Interviewer: The target is a DUF6285 domain-containing protein from a Chloroflexota bacterium: MAEQHGALDGLDGVELLRIASETLMEQVGPAVPGDRRYELLMANNAIGIASRELEAGEGPGRAALARLEALYGESPTDDDWRGRLSELTARFAADIRSGAFDEGPRRDAALAHVREATLDAVRVGNPRYLQRRGIE

The starting design is a 71-residue minibinder: MDEEYELEEALFELAVKYMGLDPENPEDREEIKELFFSIVGAYVLKKAFKSGDFGIIDEFFEEALERLKNQ

Computed backbone of the complex, before any changes:
């Protein structure tokens, strides 16, 4: 099993991040001065976020794009879906901030997207939050 | 506030509203803070590492909280 760790494996990034996190906390952490422990913990937190983002893959982003396309009446995107997601996300953020969805026929769909996008963000950022709140 | 995370901050603000959390209620403050960092944490951490000043993490939260109170 230990010999399966190869540079050509598409999941090596997640494994390397886990190893880096363990090495930092187990071997570097004990030598870190107390007034620097906060920075170490935050670096380790960032590593965890990156690892979970890699594990999540394309599914959440593609689902988010589909919801935004439906919200705005846009045709499904076949190429450069990441670019399109970025464009519609920026539009949605501006519309949220301006109050465009506070009332009207698109309010329920906008709320559903906020809920699902927030859950996707929290699954990457702090999945224990969902467990502690009984949401997942 | 940096334009690069406007969506995440907007999601945080709406999530607070739709979860029924009250930014004026001290009992909700810790949950709002945890939700903030669960959604926006990656961007806040990037800023702290680039600046070398981890005190800005709390500043980002306090600014976001004040925006909620003014809505």
């Amino acid at each position: 099993m230990a010999e399966q760790h190869g540079a050509l494996d598409g999941l090596d990034g997640v494994e390397l991040l886990r190893i880096a996190s363990e090495t930092l906390m187990e071997q570097v952490g004990p030598a870190v001065p107390g007034d620097r422990r906060y920075e170490l913990l935050m670096a380790n937190n960032a590593i965890g976020i990156a690892s979970r983002e890699l594990e999540a893959g394309e599914g959440p982003g593609r689902a988010a794009l589909a919801r935004l396309e439906a919200l705005y009446g846009e045709s499904p995107t076949d190429d450069d879906w990441r670019g399109r997601l970025s464009e519609l996300t920026a539009r949605f953020a501006a519309d949220i901030r301006s109050g465009a969805f506070d009332e009207g026929p698109r309010r329920d769909a906008a709320l559903a997207h906020v809920r699902e996008a927030t859950l996707d963000a929290v699954r990457v950022g702090n999945p224990r939050y969902l467990q502690r709140r009984g949401i997942e | 506030m940096d334009e690069e995370y406007e969506l995440e901050e907007a999601l945080f603000e709406l999530a607070v509203k739709y979860m029924g959390l009250d930014p004026e209620n001290p009992e909700d403050r810790e949950e709002i803070k945890e939700l903030f960092f669960s959604i926006v944490g990656a961007y806040v951490l990037k800023k702290a590492f680039k600046s070398g000043d981890f005190g800005i993490i709390d500043e980002f939260f306090e600014e976001a909280l004040e925006r909620l109170k003014n809505q």

How does it sit?

Designer: Its first helix lays L7, L11 and L14 against target residues including T89, I96 and V114. Its second runs from the target's Y129 to a patch around M42, which the third also touches. All structures and outcomes here are computed, and none has been checked by experiment.

Interviewer: Binder E3, early in the first helix, has no steady contact. Would you expect E3R to loosen the hold?

Designer: No, the predicted hold is about the same. The arginine only grazes target A90, and the starting design stays.

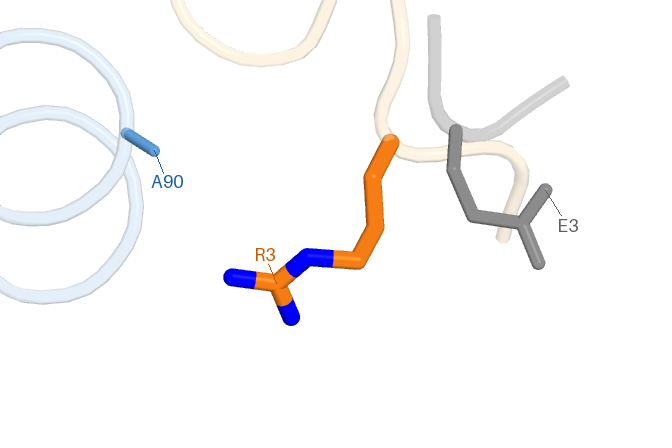
E3R beside target A90, with the old side chain gray, the new one orange and target residues blue. Dashes in these pictures mark polar contacts in a single prediction; the discussion ignores those that don't recur across predictions.

Interviewer: Binder A42, in the second helix, rests on target I49. Is binding stronger or weaker with A42G?

Designer: Stronger, as modelled, so this becomes the best design so far. Glycine hardly reaches I49, but binder L7 gains target A90, A15 gains T118, and I39 shifts from T118 to A121, while E9 loses its salt bridge to R97. Removing the methyl group may let the helices settle closer.

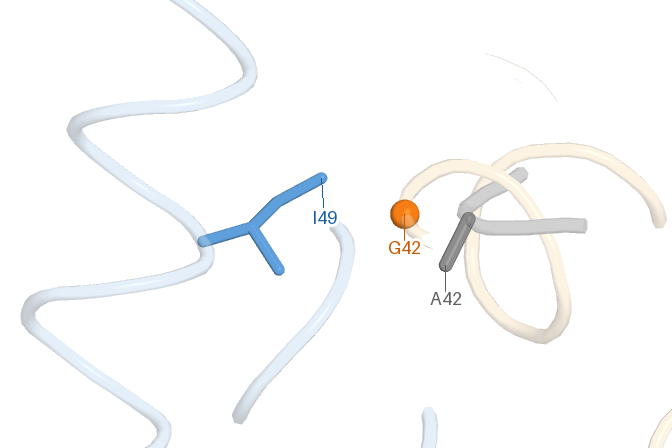
A42G with target I49.

Interviewer: Binder A15 now touches target T118, and F49 lies on target M42 and A43. Does A15W+F49R keep, gain or lose binding?

Designer: It likely loses a great deal. Tryptophan reaches target R115, T118 and L119, but arginine finds no steady partner, and binder L45 leaves target A46. Either crowding or charge on a nonpolar patch could be responsible.

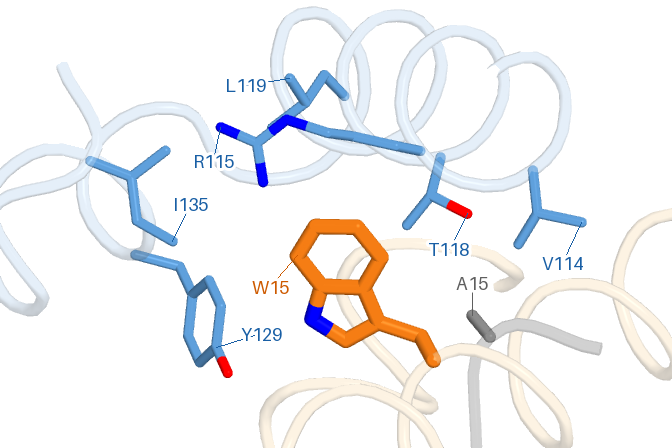
A15W near target R115, T118 and L119.

Interviewer: Binder L7 covers target S86, T89 and A90, while G42 skims I49. True or false: L7D+G42F binds less tightly than the best design so far.

Designer: True, by prediction. Aspartate keeps only T89, and phenylalanine leans on I49. The lost coverage or the refilled space might each cost something.

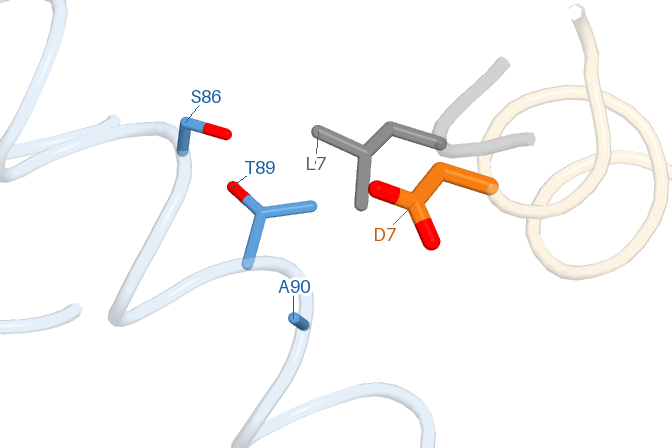
L7D with target S86, T89 and A90.

Interviewer: Binder L45, in the second helix, sits against target M42, N45 and A46. Tell me whether L45N gains or loses affinity.

Designer: It loses a lot of predicted affinity. The asparagine merely brushes those residues and target I49, and binder L7 and A15 each lose a contact. This largely nonpolar patch seems to need leucine's greasy branch.

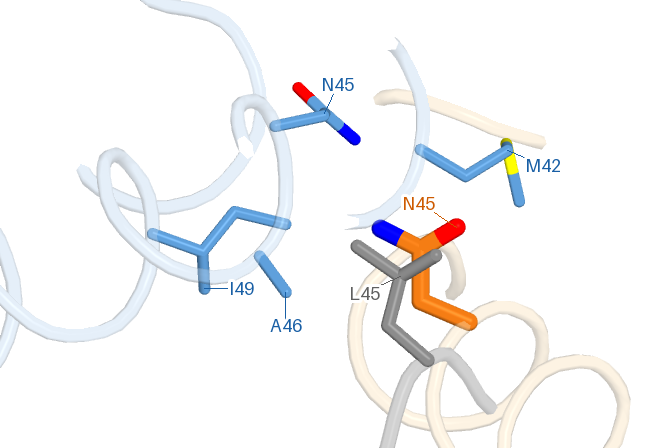
L45N with target M42, N45, A46 and I49.

Interviewer: Binder L11 meets target A117 and T118, and G42 is close to I49. Would L11W+G42W loosen the hold?

Designer: Yes, greatly, in the model. W11 keeps only A117, W42 scarcely touches I49, and binder S38 loses its hydrogen bond to target N126. One or both rings may prop the helices off the target.

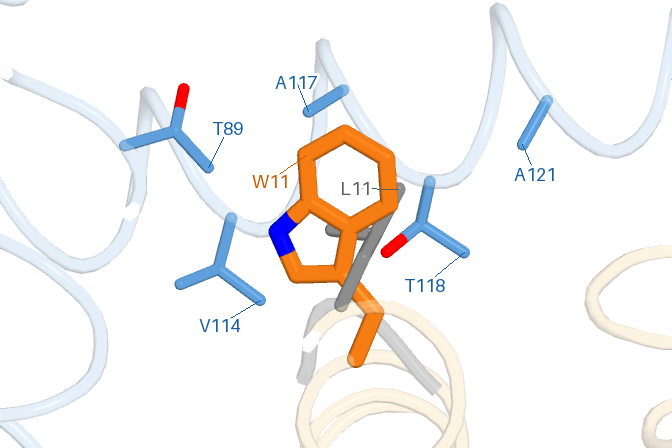
L11W near target A117 and T118.

Interviewer: Back to binder L7, on target S86, T89 and A90. Stronger or weaker with L7N?

Designer: Stronger, by prediction, and it joins A42G in the best design so far. Asparagine hydrogen-bonds to the side chain and backbone of S86 while still touching T89. Binder E3 also bonds to S86. A neutral amide can donate hydrogen bonds, which leucine and a charged aspartate cannot, and that probably suits this spot.

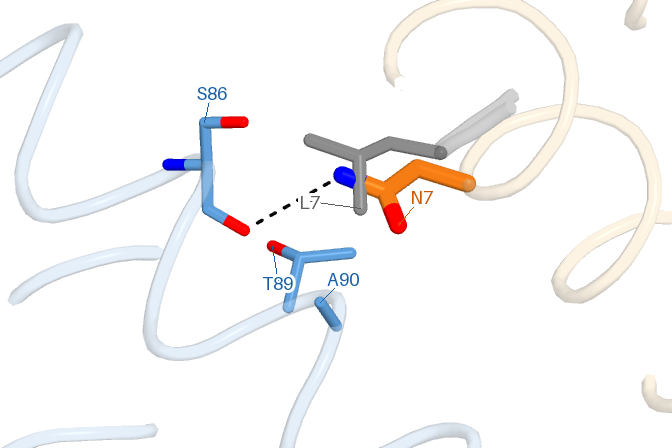
L7N with target S86, T89 and A90.

Interviewer: Binder E31, in the second helix, hydrogen-bonds to target Y129 and forms a salt bridge with R133. Does E31A keep, gain or lose binding?

Designer: It likely loses binding. Alanine makes only faint contact with either, and without a carboxylate it cannot supply those bonds.

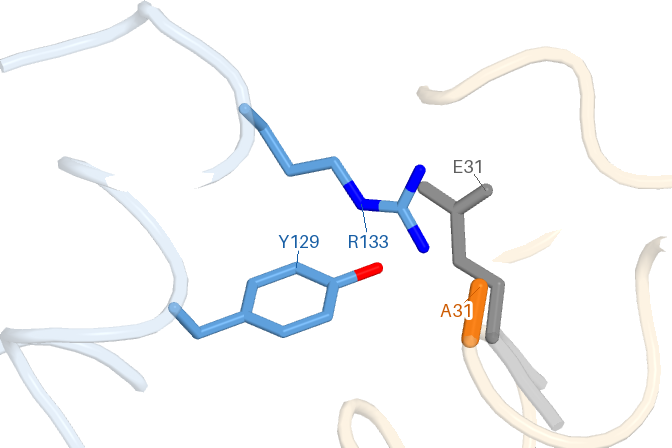
E31A with target Y129 and R133.

Interviewer: Binder A10 grazes target A93 and R97, and L45 lies on target M42, N45 and A46. True or false: A10E+L45E binds less tightly.

Designer: True, and the predicted drop is large. Yet E10 forms a salt bridge with R97, and E45 hydrogen-bonds to target N45 and the backbone of A46. Burying a charge in leucine's place may cost more than those bonds repay, though the pair hides each replacement's share.

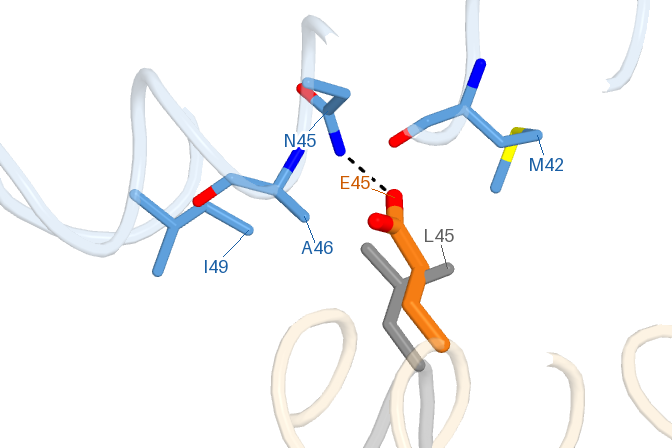
L45E with target M42, N45, A46 and I49.

Interviewer: Binder E13 pairs with target R97, while S38 touches V122 and hydrogen-bonds to N126. Does E13Q+S38W gain or lose affinity?

Designer: It loses heavily in the prediction, which cannot place the binder reliably. I suspect tryptophan is too large for serine's space, but removing E13's charge could matter too.

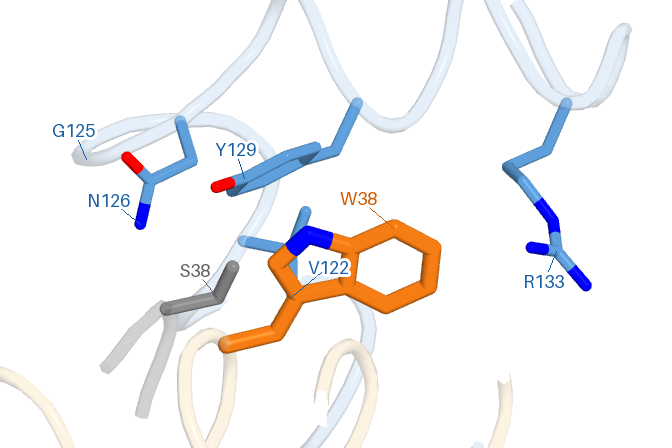
S38W near target V122, G125 and N126.

Interviewer: Take the same E13 salt bridge, and binder L45 on the target's M42 patch. Would E13P+L45S loosen the hold?

Designer: Yes, the modelled hold is far looser. Proline has no steady contact, serine just reaches M42, and binder E3 and N7 lose side-chain bonds with target S86. Proline may distort the first helix, serine may leave a hollow, or both.

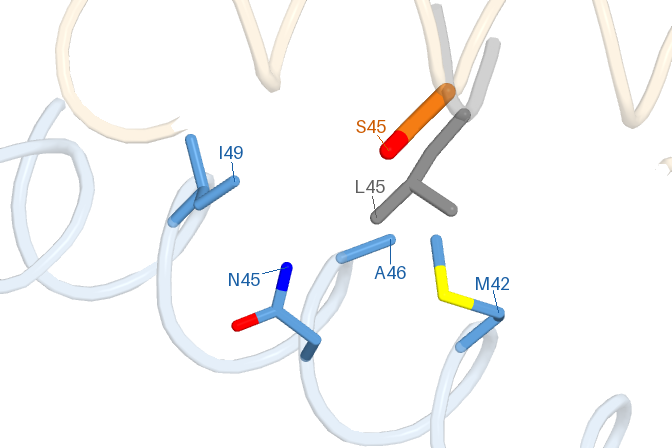
L45S with target M42, N45, A46 and I49.

Interviewer: Binder E6 has no regular partner, and F49 covers target M42 and A43. Stronger or weaker with E6Q+F49M?

Designer: Neither; predicted binding is about equal, and the pair is not kept. Glutamine brushes target R97, and methionine lies on A43 and A46. A flexible nonpolar chain apparently stands in for the ring.

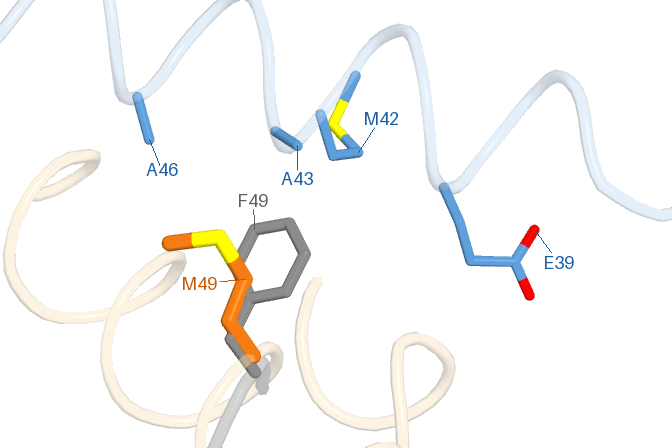
F49M near target M42, A43 and A46.

Interviewer: Binder S38 sits against target V122 and bonds to N126. Does S38D keep, gain or lose binding?

Designer: It likely loses a great deal, and no trustworthy arrangement emerges. With no contacts to read, I can only infer that this site is too tight for a larger side chain, especially a charged one.

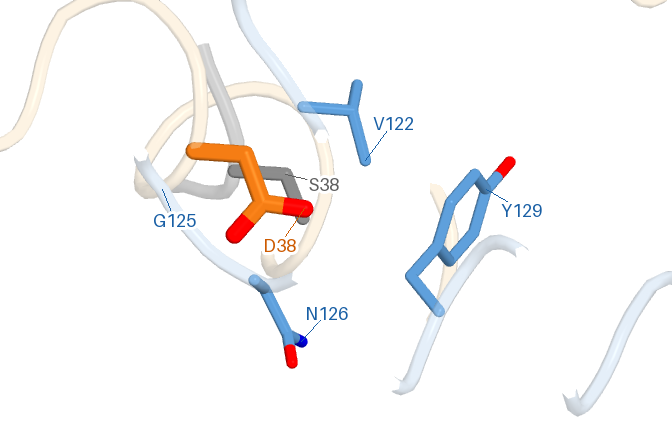
S38D near target V122, G125 and N126.

Interviewer: Binder A10 is near target A93 and R97, while E34 touches Y129 and pairs with R132. True or false: A10W+E34Y binds less tightly.

Designer: True, much less, as computed. Both rings contact those same neighbors, but position 34 loses its salt bridge and binder N7 leaves target T89. Binder E31 picks up R132, apparently without making up the loss. Either bulk or missing charge could be the cause.

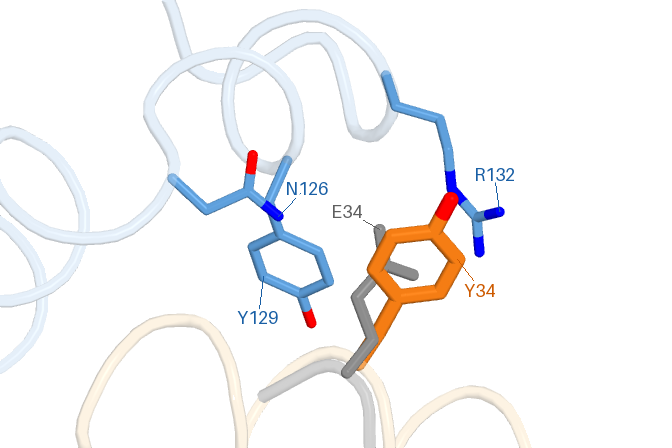
E34Y with target N126, Y129 and R132.

Interviewer: Binder E3 now hydrogen-bonds to target S86, and Y18, late in the first helix, rests on V114. Does E3R+Y18Q gain or lose affinity?

Designer: It gains predicted affinity, so both replacements enter the best design so far. Arginine lies against target A90. Glutamine touches V114 and R115 and hydrogen-bonds to the backbone of L111 and R115. Those bonds are a plausible reason, since E3R alone changed little earlier, but that was in another background and Y18Q is not isolated.

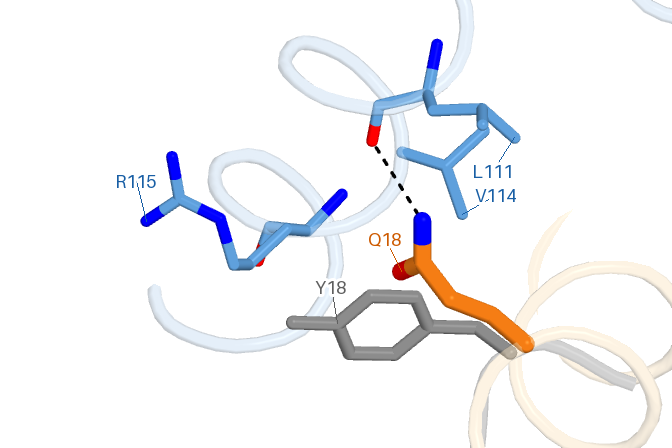
Y18Q with target L111, V114 and R115.

Interviewer: Binder L14, midway along the first helix, nestles against target F92, I96 and V114. Would L14A loosen the hold?

Designer: Yes, it is predicted to. Alanine keeps only V114, and binder Q18 loses its bond to target R115. A methyl group is probably too short to fill this hydrophobic pocket.

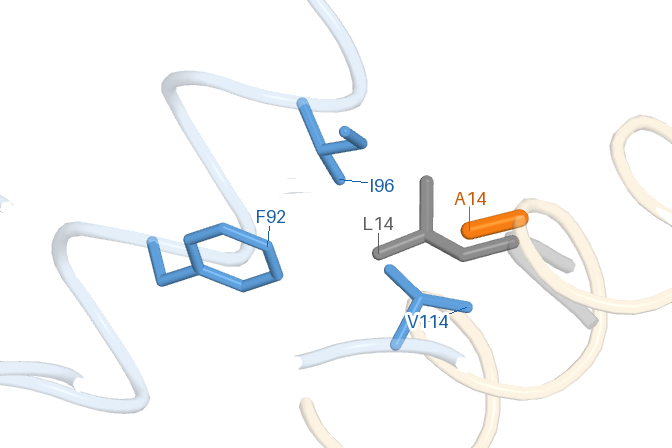
L14A with target F92, I96 and V114.

Interviewer: Next door, binder A15 touches target T118. Stronger or weaker with A15Q?

Designer: Weaker, as modelled. Glutamine still touches T118, but binder Q18 loses both backbone hydrogen bonds and its contact with target V114. The longer side chain seems to displace its neighbor one turn along.

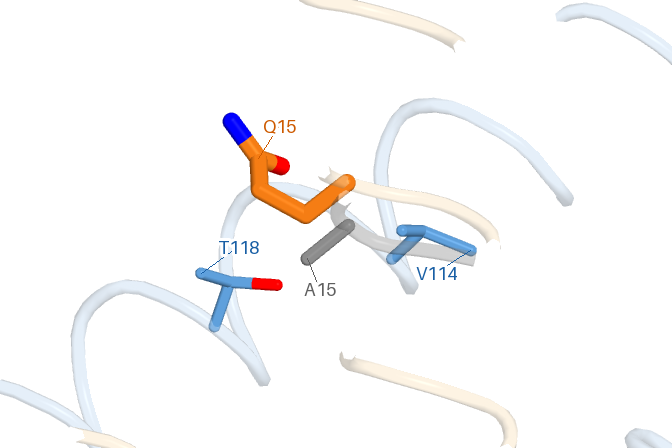
A15Q with target V114 and T118.

Interviewer: Binder F49 lies on target M42 and A43. Does F49L keep, gain or lose binding?

Designer: It likely keeps it, and the replacement is not carried forward. Leucine touches only A43, so, as with methionine, a nonpolar side chain seems enough here.

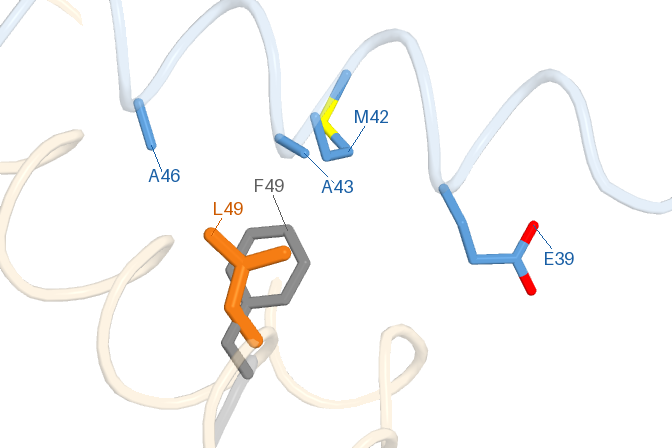
F49L near target M42, A43 and A46.

Interviewer: Which design is best overall?

Designer: E3R+L7N+Y18Q+A42G, with a confidently modelled interface and far better predicted binding than the start. Its sequence is: MDREYENEEALFELAVKQMGLDPENPEDREEIKELFFSIVGGYVLKKAFKSGDFGIIDEFFEEALERLKNQ

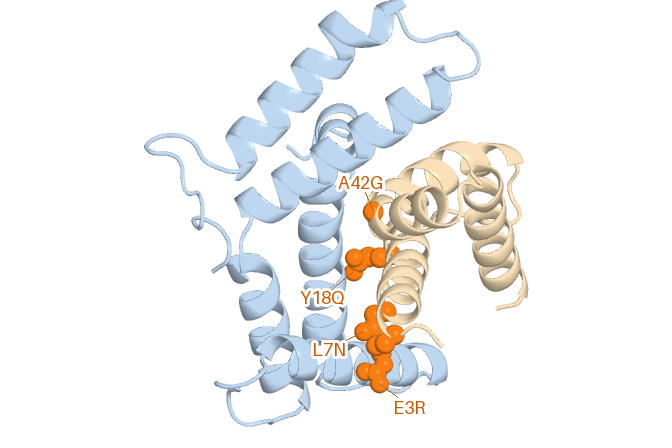
The final complex, with the target pale blue, the binder pale orange and side chains that differ from the start as orange spheres.

Interviewer: What does this target want from a binder?

Designer: The predictions favor leucine at binder position 14, against target F92, I96 and V114, and at 45, against target M42 and A46. Binder position 49 accepts several nonpolar side chains. Small residues suit the close approaches: alanine at 15, serine at 38 and glycine at 42.

They also favor polar groups with specific partners: binder N7 for target S86, E31 for Y129 and R133, and probably Q18 for the backbone of L111 and R115. The binder's E13 and E34 salt bridges and L11 packing look worth keeping, though they were only changed in pairs.

Avoid shrinking binder L14, making 45 polar or charged, or enlarging 15 or 38. Be wary of large rings at close approaches and proline within a helix, and remember that new contacts can accompany weaker predicted binding.